# Reading the interface between a minibinder and an mRNA interferase

The surface this binder covers on its target, an mRNA interferase from Actinomycetota, runs from a short helix bearing two phenylalanines and an arginine, across a strand with another phenylalanine, to the C-terminal tail. The binder has 63 residues in three helices.

Target sequence: MNFGDIVTVDFGQPIGSEAGFLRPAIVLTADAFLRFRPTTVFVVPLTSTARTFPSHVEIAADDTNGLQTPSCALVEQLRAVAVERCRAPSGNVGPAITHQVLDIISMITGMP

Starting binder: SLSREEIERKIREPVVILHRMRDSARERGSPMLRSLYEQLEAMFRQSLNAEERAIFERLMKEN

Predicted structure:
Amino acid sequence: MNFGDIVTVDFGQPIGSEAGFLRPAIVLTADAFLRFRPTTVFVVPLTSTARTFPSHVEIAADDTNGLQTPSCALVEQLRAVAVERCRAPSGNVGPAITHQVLDIISMITGMP
Amino acid sequence: SLSREEIERKIREPVVILHRMRDSARERGSPMLRSLYEQLEAMFRQSLNAEERAIFERLMKEN
Repeated sequence: MNFGDIVTVDFGQPIGSEAGFLRPAIVLTADAFLRFRPTTVFVVPLTSTARTFPSHVEIAADDTNGLQTPSCALVEQLRAVAVERCRAPSGNVGPAITHQVLDIISMITGMP
Repeated sequence: SLSREEIERKIREPVVILHRMRDSARERGSPMLRSLYEQLEAMFRQSLNAEERAIFERLMKEN
């Protein structure tokens, strides 16, 4: 498991507009931490239902990321999940997408 | 097996990241960033064995 990997995550039963159930997500925990095999990781859930929001990042499906359909990263729903909720990585979104996601996280958290 | 110096070098990378997040949260007054670094710190601390944790706690106190 590496930074930027796409993993399938069982988010369980959602409340409200939370992303729920089994869906792909982007691993956002940095490799410097993942090297020590933590029991929880930060992830950003994906959805195939496109909506235009400032905190969403569109991701085309390709062979490198392994997505089956065009997807959207719900960056405002960044959360920690137990590693046992995660299946094996199916691809990586690459530096362009991770940079866009990190830019949004910076704006949301107040980092420069 | 890895040397103590190699283990310390690998642990220092997370420490640098955590200190930058802490300093940014203080400077900006960001409760959300403070919550994130506290969660990340706690999760990382729990992933370490006793020797690694001792190194981590020492390095965290250096700033």

All structures and outcomes here are computed rather than measured, with each effect judged by comparing predicted interfaces. Every mutant carries one or more swaps and is compared with the template, the best design so far. Its swaps carry forward only if it ranks higher.

## The target's short helix and C-terminal tail

Problem: What does E13D/L40W do, shortening an acid in binder helix 1 and enlarging a leucine in helix 2?

Solution: The mutant ranks far lower. In the template, E13 forms a salt bridge with target R35, and L40 lies against target F33 and F42. The mutant cannot be placed with confidence. Tryptophan may crowd the phenylalanines, but the two swaps' effects cannot be separated.

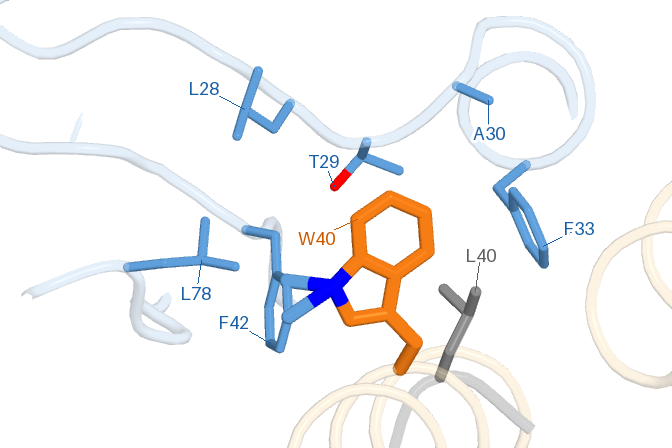
L40W near target F33, F42 and L78, with the old side chain gray, the new one orange and target residues blue. Throughout, dashed lines are the polar contacts of just the one model drawn; the text counts only contacts that most of the models share.

Problem: How does M32S, early in helix 2, fare?

Solution: Predicted affinity is much lower. Methionine reaches target I108 and T109, whereas serine touches only T109. The short polar side chain probably leaves the hydrophobic I108 poorly covered.

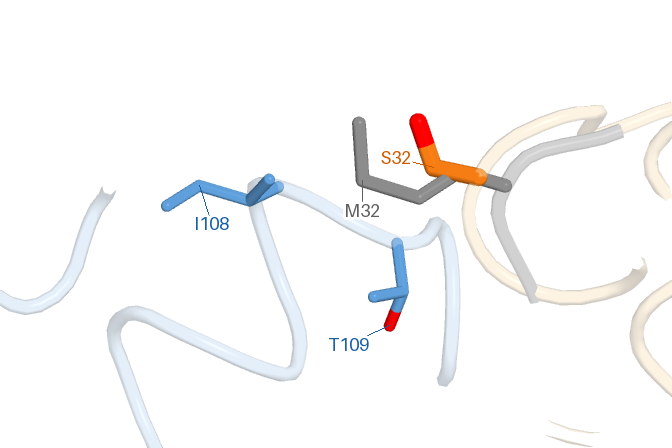
M32S beside target I108 and T109.

Problem: What happens with P14W in helix 1?

Solution: The swap is predicted to be severely damaging. Proline rests against target A32 and F33, while the tryptophan mutant has no reliable binding position. There may be too little room for a large ring between these helices.

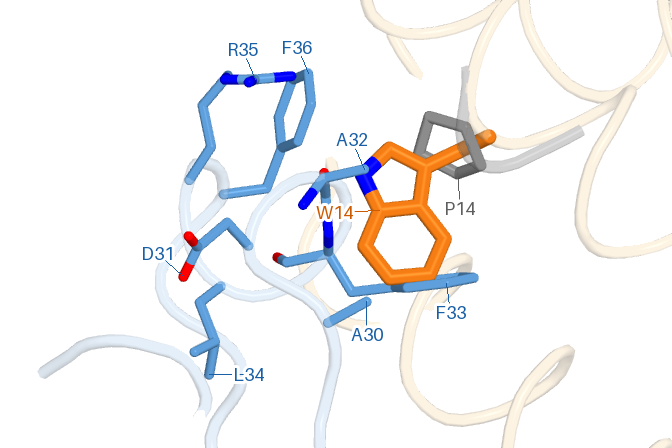
P14W laid onto the earlier design's pose, near target A32, F33 and F36.

Problem: What comes of S24A, further along helix 1?

Solution: The modelled interface improves, and this mutant becomes the template. Serine only grazes target M111, but alanine nestles against M111 and P112, and binder Q39 gains contact with target F42. A methyl group plausibly suits this nonpolar tail better than a hydroxyl, and alanine also favors helices.

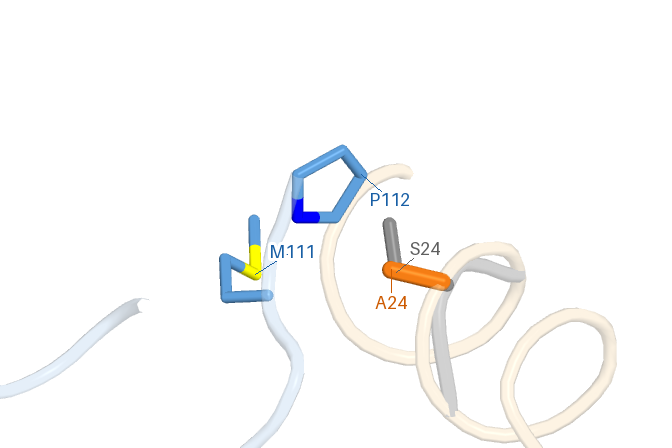
S24A next to target M111 and P112.

Problem: How does the middle of helix 2 respond to L40Y?

Solution: The modelled interface deteriorates sharply. Leucine fits against target F33 and F42, and with tyrosine the binder's placement becomes uncertain. This swap comes alone, strengthening the suspicion that the site cannot house a large aromatic.

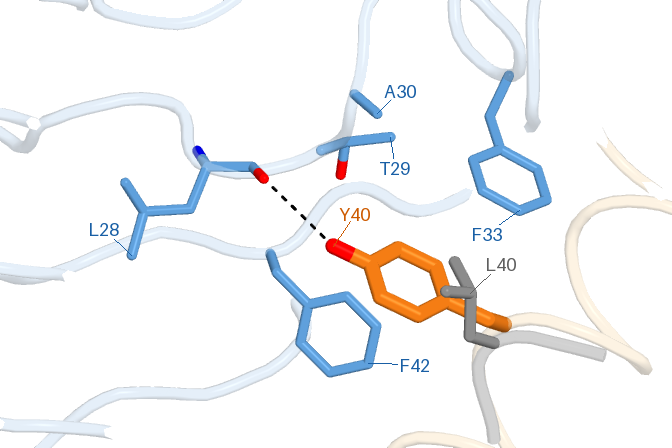
L40Y among target L28, F33 and F42.

## Polar positions around the rim

Problem: What is the effect of K10Q, which removes a charge from helix 1?

Solution: Predicted affinity is higher, and Q10 joins the template. Lysine lies along target R35 and F36, bringing its positive charge close to the arginine's. Glutamine keeps both contacts, so relief from repulsion is the likely benefit.

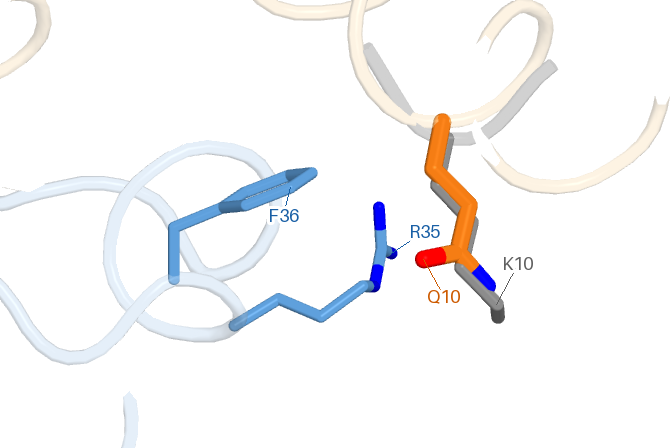
K10Q alongside target R35 and F36.

Problem: Where does S30Y, in the loop between helices 1 and 2, rank?

Solution: It ranks lower. Serine hydrogen-bonds to the backbone of target T109, whereas tyrosine leans on target G110. Binder L36 picks up a contact with T109, but the new packing apparently fails to repay the lost bond.

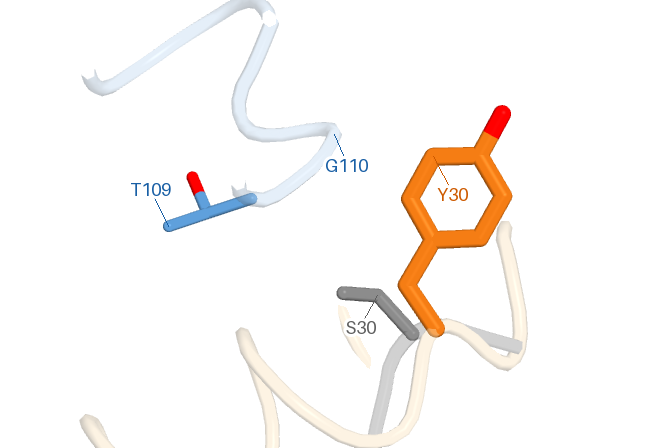
S30Y beside target T109 and G110.

Problem: What does S47A do at the end of helix 2?

Solution: It is predicted to be neutral, so the template keeps serine. Serine touches target F36 and P38. Alanine retains only P38, while binder M43 gains contact with target V41. The hydroxyl seems dispensable here.

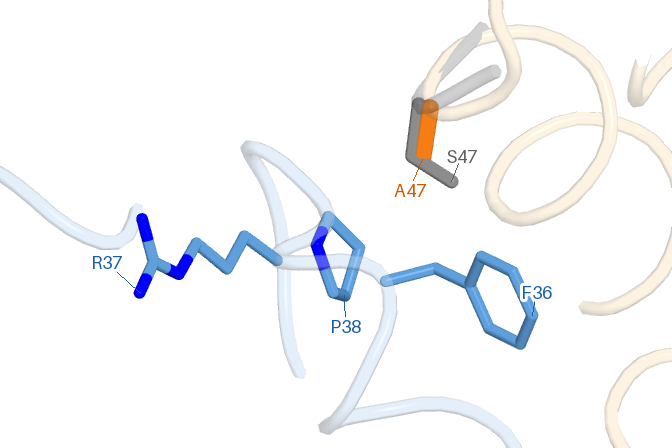
S47A near target F36, R37 and P38.

## The central strand and neighboring phenylalanines

Problem: How does M43Q fare, placing an amide in helix 2?

Solution: The swap is predicted to be strongly deleterious. Methionine covers target T40 and F42. Glutamine hydrogen-bonds to T40 but loses F42, suggesting that nonpolar contact with the ring is worth more than the new bond.

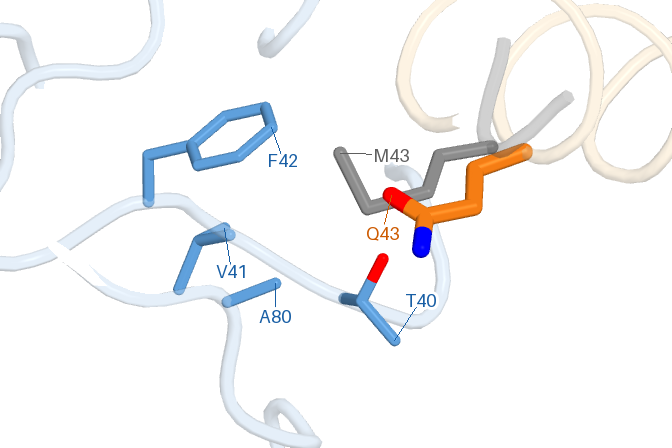
M43Q facing target T40, V41, F42 and A80.

Problem: What happens with L40I, which exchanges leucine for its isomer?

Solution: Predicted affinity is far lower. Isoleucine still meets target F33 and F42, although binder L36 loses target L78. The contacts hardly explain so large a drop. Branching nearer the backbone may disturb the fit, in which case shape matters here as well as size.

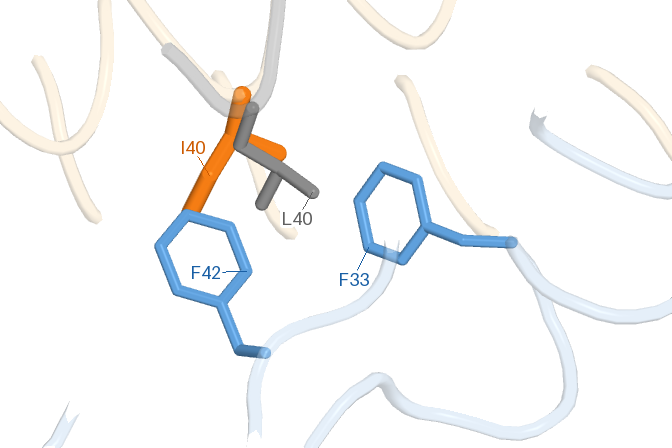
L40I against target F33 and F42.

Problem: Back in helix 1, what does P14A change?

Solution: The swap is predicted to be tolerated, ranking about level, and proline stays. Alanine makes the same contacts with target A32 and F33. Taken with the tryptophan result, this suggests that compactness matters more than proline's ring.

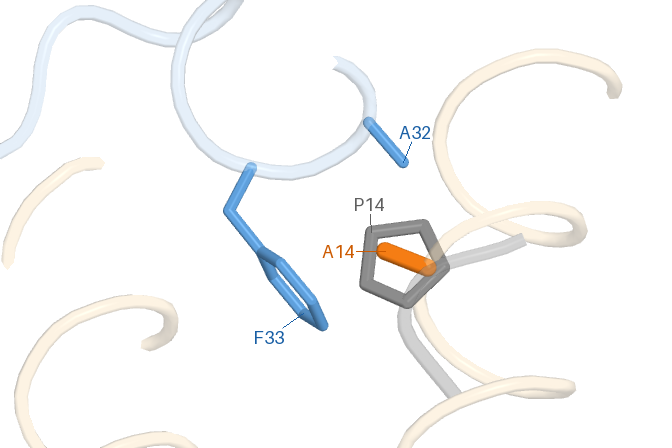
P14A beside target A32 and F33.

Problem: What follows from F44V in helix 2?

Solution: The modelled interface deteriorates greatly. Phenylalanine spans target F33 and F36, but valine reaches only F33. Other contacts shuffle: binder Q10, L36 and M43 lose target F36, L78 and T40, respectively. The gains, including a hydrogen bond from binder S47 to the target F36 backbone, apparently cannot replace the ring.

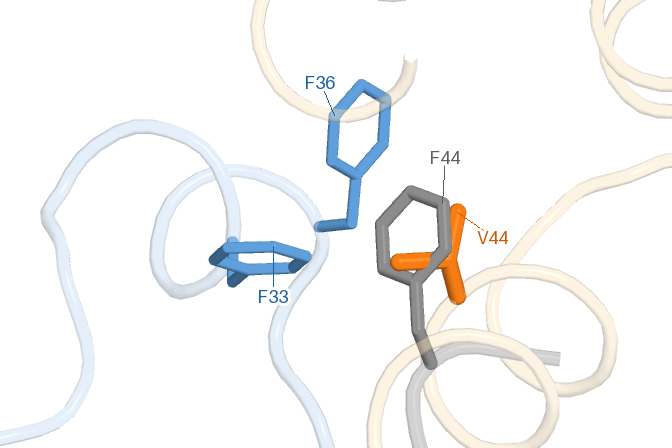
F44V opposite target F33 and F36.

Problem: How does the helix 2 pair M32L/M43Q perform?

Solution: This mutant ranks far lower. Leucine preserves methionine's contacts with target I108 and T109, while glutamine again bonds to target T40 and gives up F42. M43Q alone could account for the drop, leaving the effect of M32L unresolved.

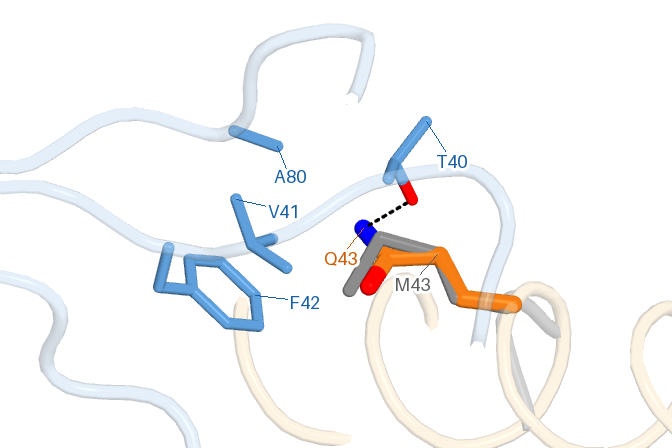
The M43Q swap of the pair, near target T40 and F42.

Problem: What about M43I/F56Y, in helices 2 and 3?

Solution: The pair is predicted to be beneficial, and both swaps enter the template. Isoleucine keeps methionine's contacts with target T40 and F42, and binder L36 trades target L78 for T109. Neither residue at binder position 56 touches the target consistently. Isoleucine may offer a less flexible nonpolar surface, but neither swap is tested alone, so neither can claim the gain.

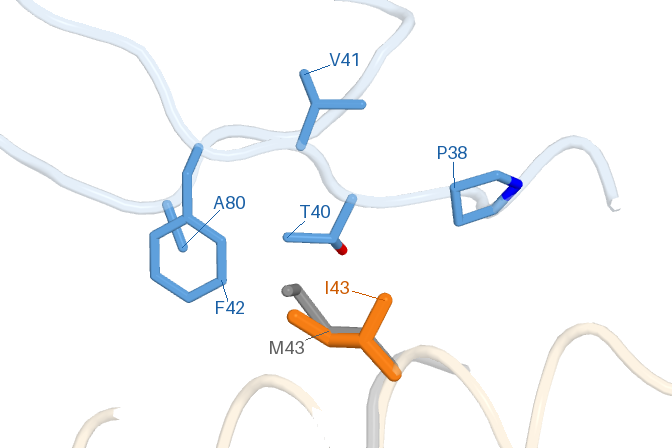
M43I near target P38, T40, F42 and A80.

Problem: What does I43V do, trimming that side chain by one carbon?

Solution: Predicted affinity is lower. Valine keeps target T40 but loses F42, and binder L36 shifts from target T109 back to L78. Isoleucine's extra carbon seems to supply the reach to the ring.

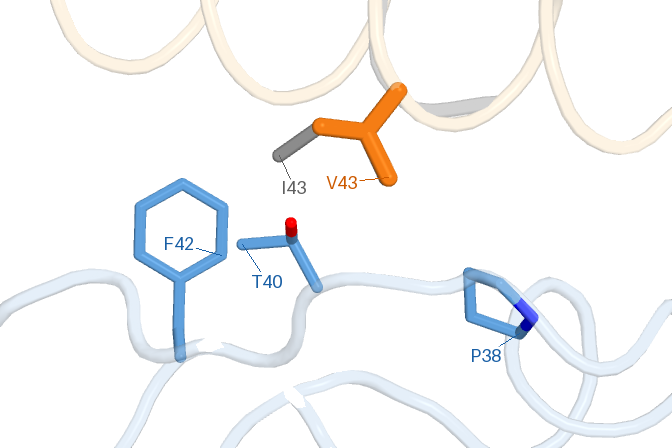
I43V with target P38, T40 and F42.

## Along binder helix 2 and across to helix 1

Problem: How does L33Y/Q39F fare, adding two aromatics to helix 2?

Solution: The combination is predicted to be highly damaging. In the template, L33 sits against target T109 and M111, and Q39 touches target F42. The mutant's position is too uncertain to read contacts from. Crowding by either ring is possible, but the cause remains open.

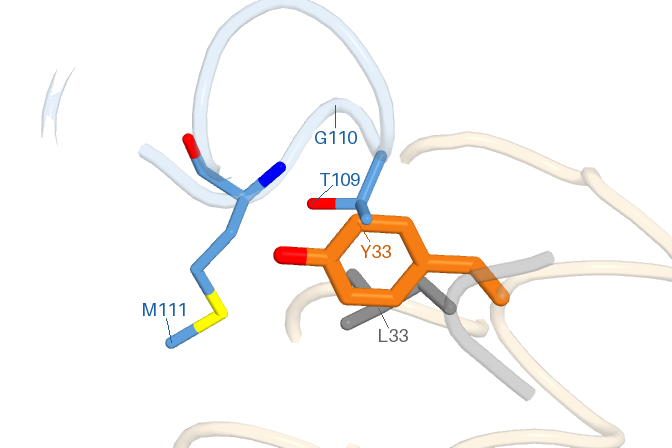
L33Y laid onto the earlier design's pose, beside target T109, G110 and M111.

Problem: What results from F44E, which replaces a ring with an acid?

Solution: The mutant ranks much lower. Like valine, glutamate keeps target F33 and loses F36. Binder Q10, P14 and A24 also lose target F36, A32 and P112, respectively. The missing ring is the likely common cause, perhaps compounded by a charge in nonpolar surroundings.

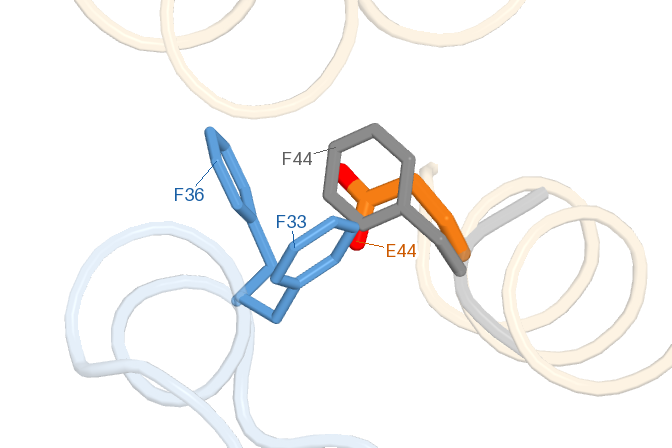
F44E opposite target F33 and F36.

Problem: And what does I43E do, one position earlier?

Solution: The modelled interface deteriorates steeply. Glutamate hydrogen-bonds to target T40 but lacks isoleucine's contact with F42. Binder L36, Q39 and S47 also part from target T109, F42 and F36, respectively. As with glutamine, a polar bond looks like a poor trade for hydrophobic cover.

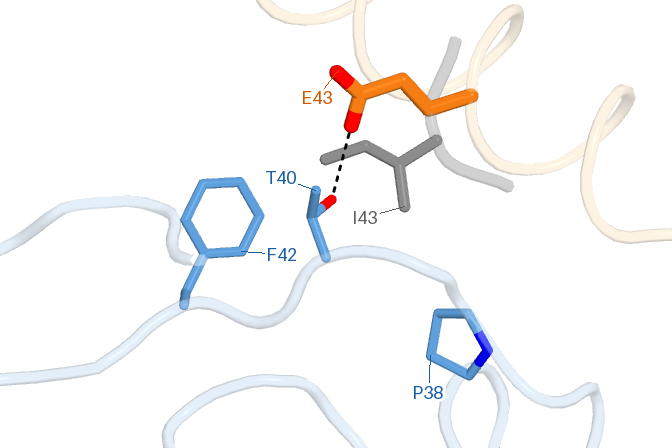
I43E near target P38, T40 and F42.

Problem: What is the effect of E13Q, which neutralizes an acid in helix 1?

Solution: Predicted affinity is essentially unchanged, and the template keeps glutamate. The salt bridge with target R35 becomes a hydrogen bond, and binder L36 regains target L78. A neutral polar partner appears to serve this arginine about as well.

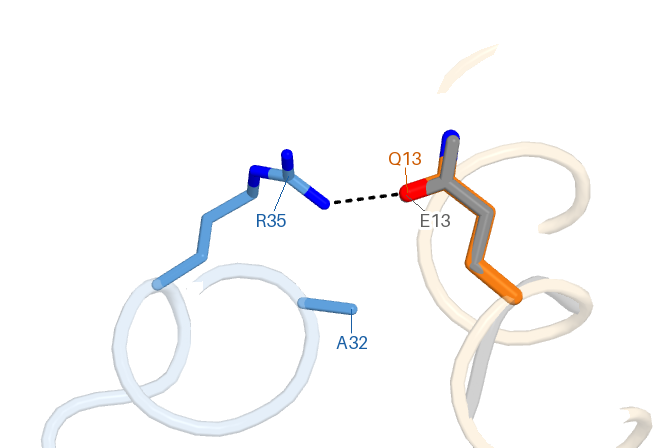
E13Q beside target A32 and R35.

## The whole interface

The best design carries K10Q/S24A/M43I/F56Y. It ranks far higher than the starting binder, and its interface is predicted with confidence.

Final binder: SLSREEIERQIREPVVILHRMRDAARERGSPMLRSLYEQLEAIFRQSLNAEERAIYERLMKEN

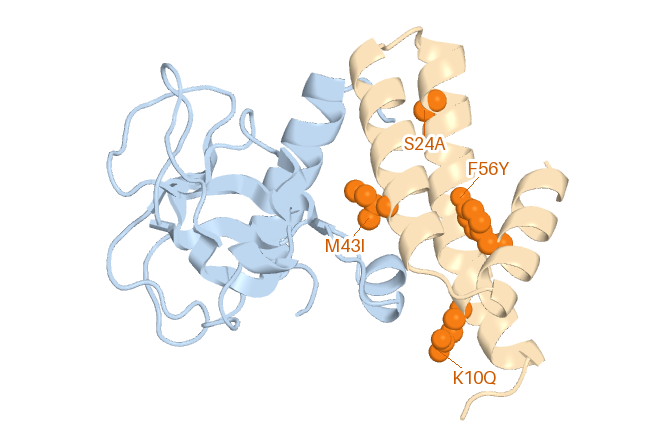
The final complex, with the target pale blue, the binder pale orange and side chains that differ from the start as orange spheres.

The predictions favor a closely fitted hydrophobic face over target F33, F36 and F42. On the binder, that means phenylalanine at 44, leucine at 40, and a nonpolar side chain at 43 long enough to reach target F42, such as methionine or isoleucine. Binder position 14 does best with something compact, either proline or alanine.

At the target's C-terminal end, the favored binder has alanine at 24, a hydrogen-bonding serine at 30, and nonpolar contacts from M32 and L33. Near target R35, it has neutral glutamine at 10 and either glutamate or glutamine at 13.

The predictions argue against bulky aromatics at binder positions 14, 30 and 40, isoleucine at 40, serine at 32, and a positive charge beside target R35. They also disfavor removing the ring at 44 or making 43 polar, even when a new hydrogen bond comes in exchange.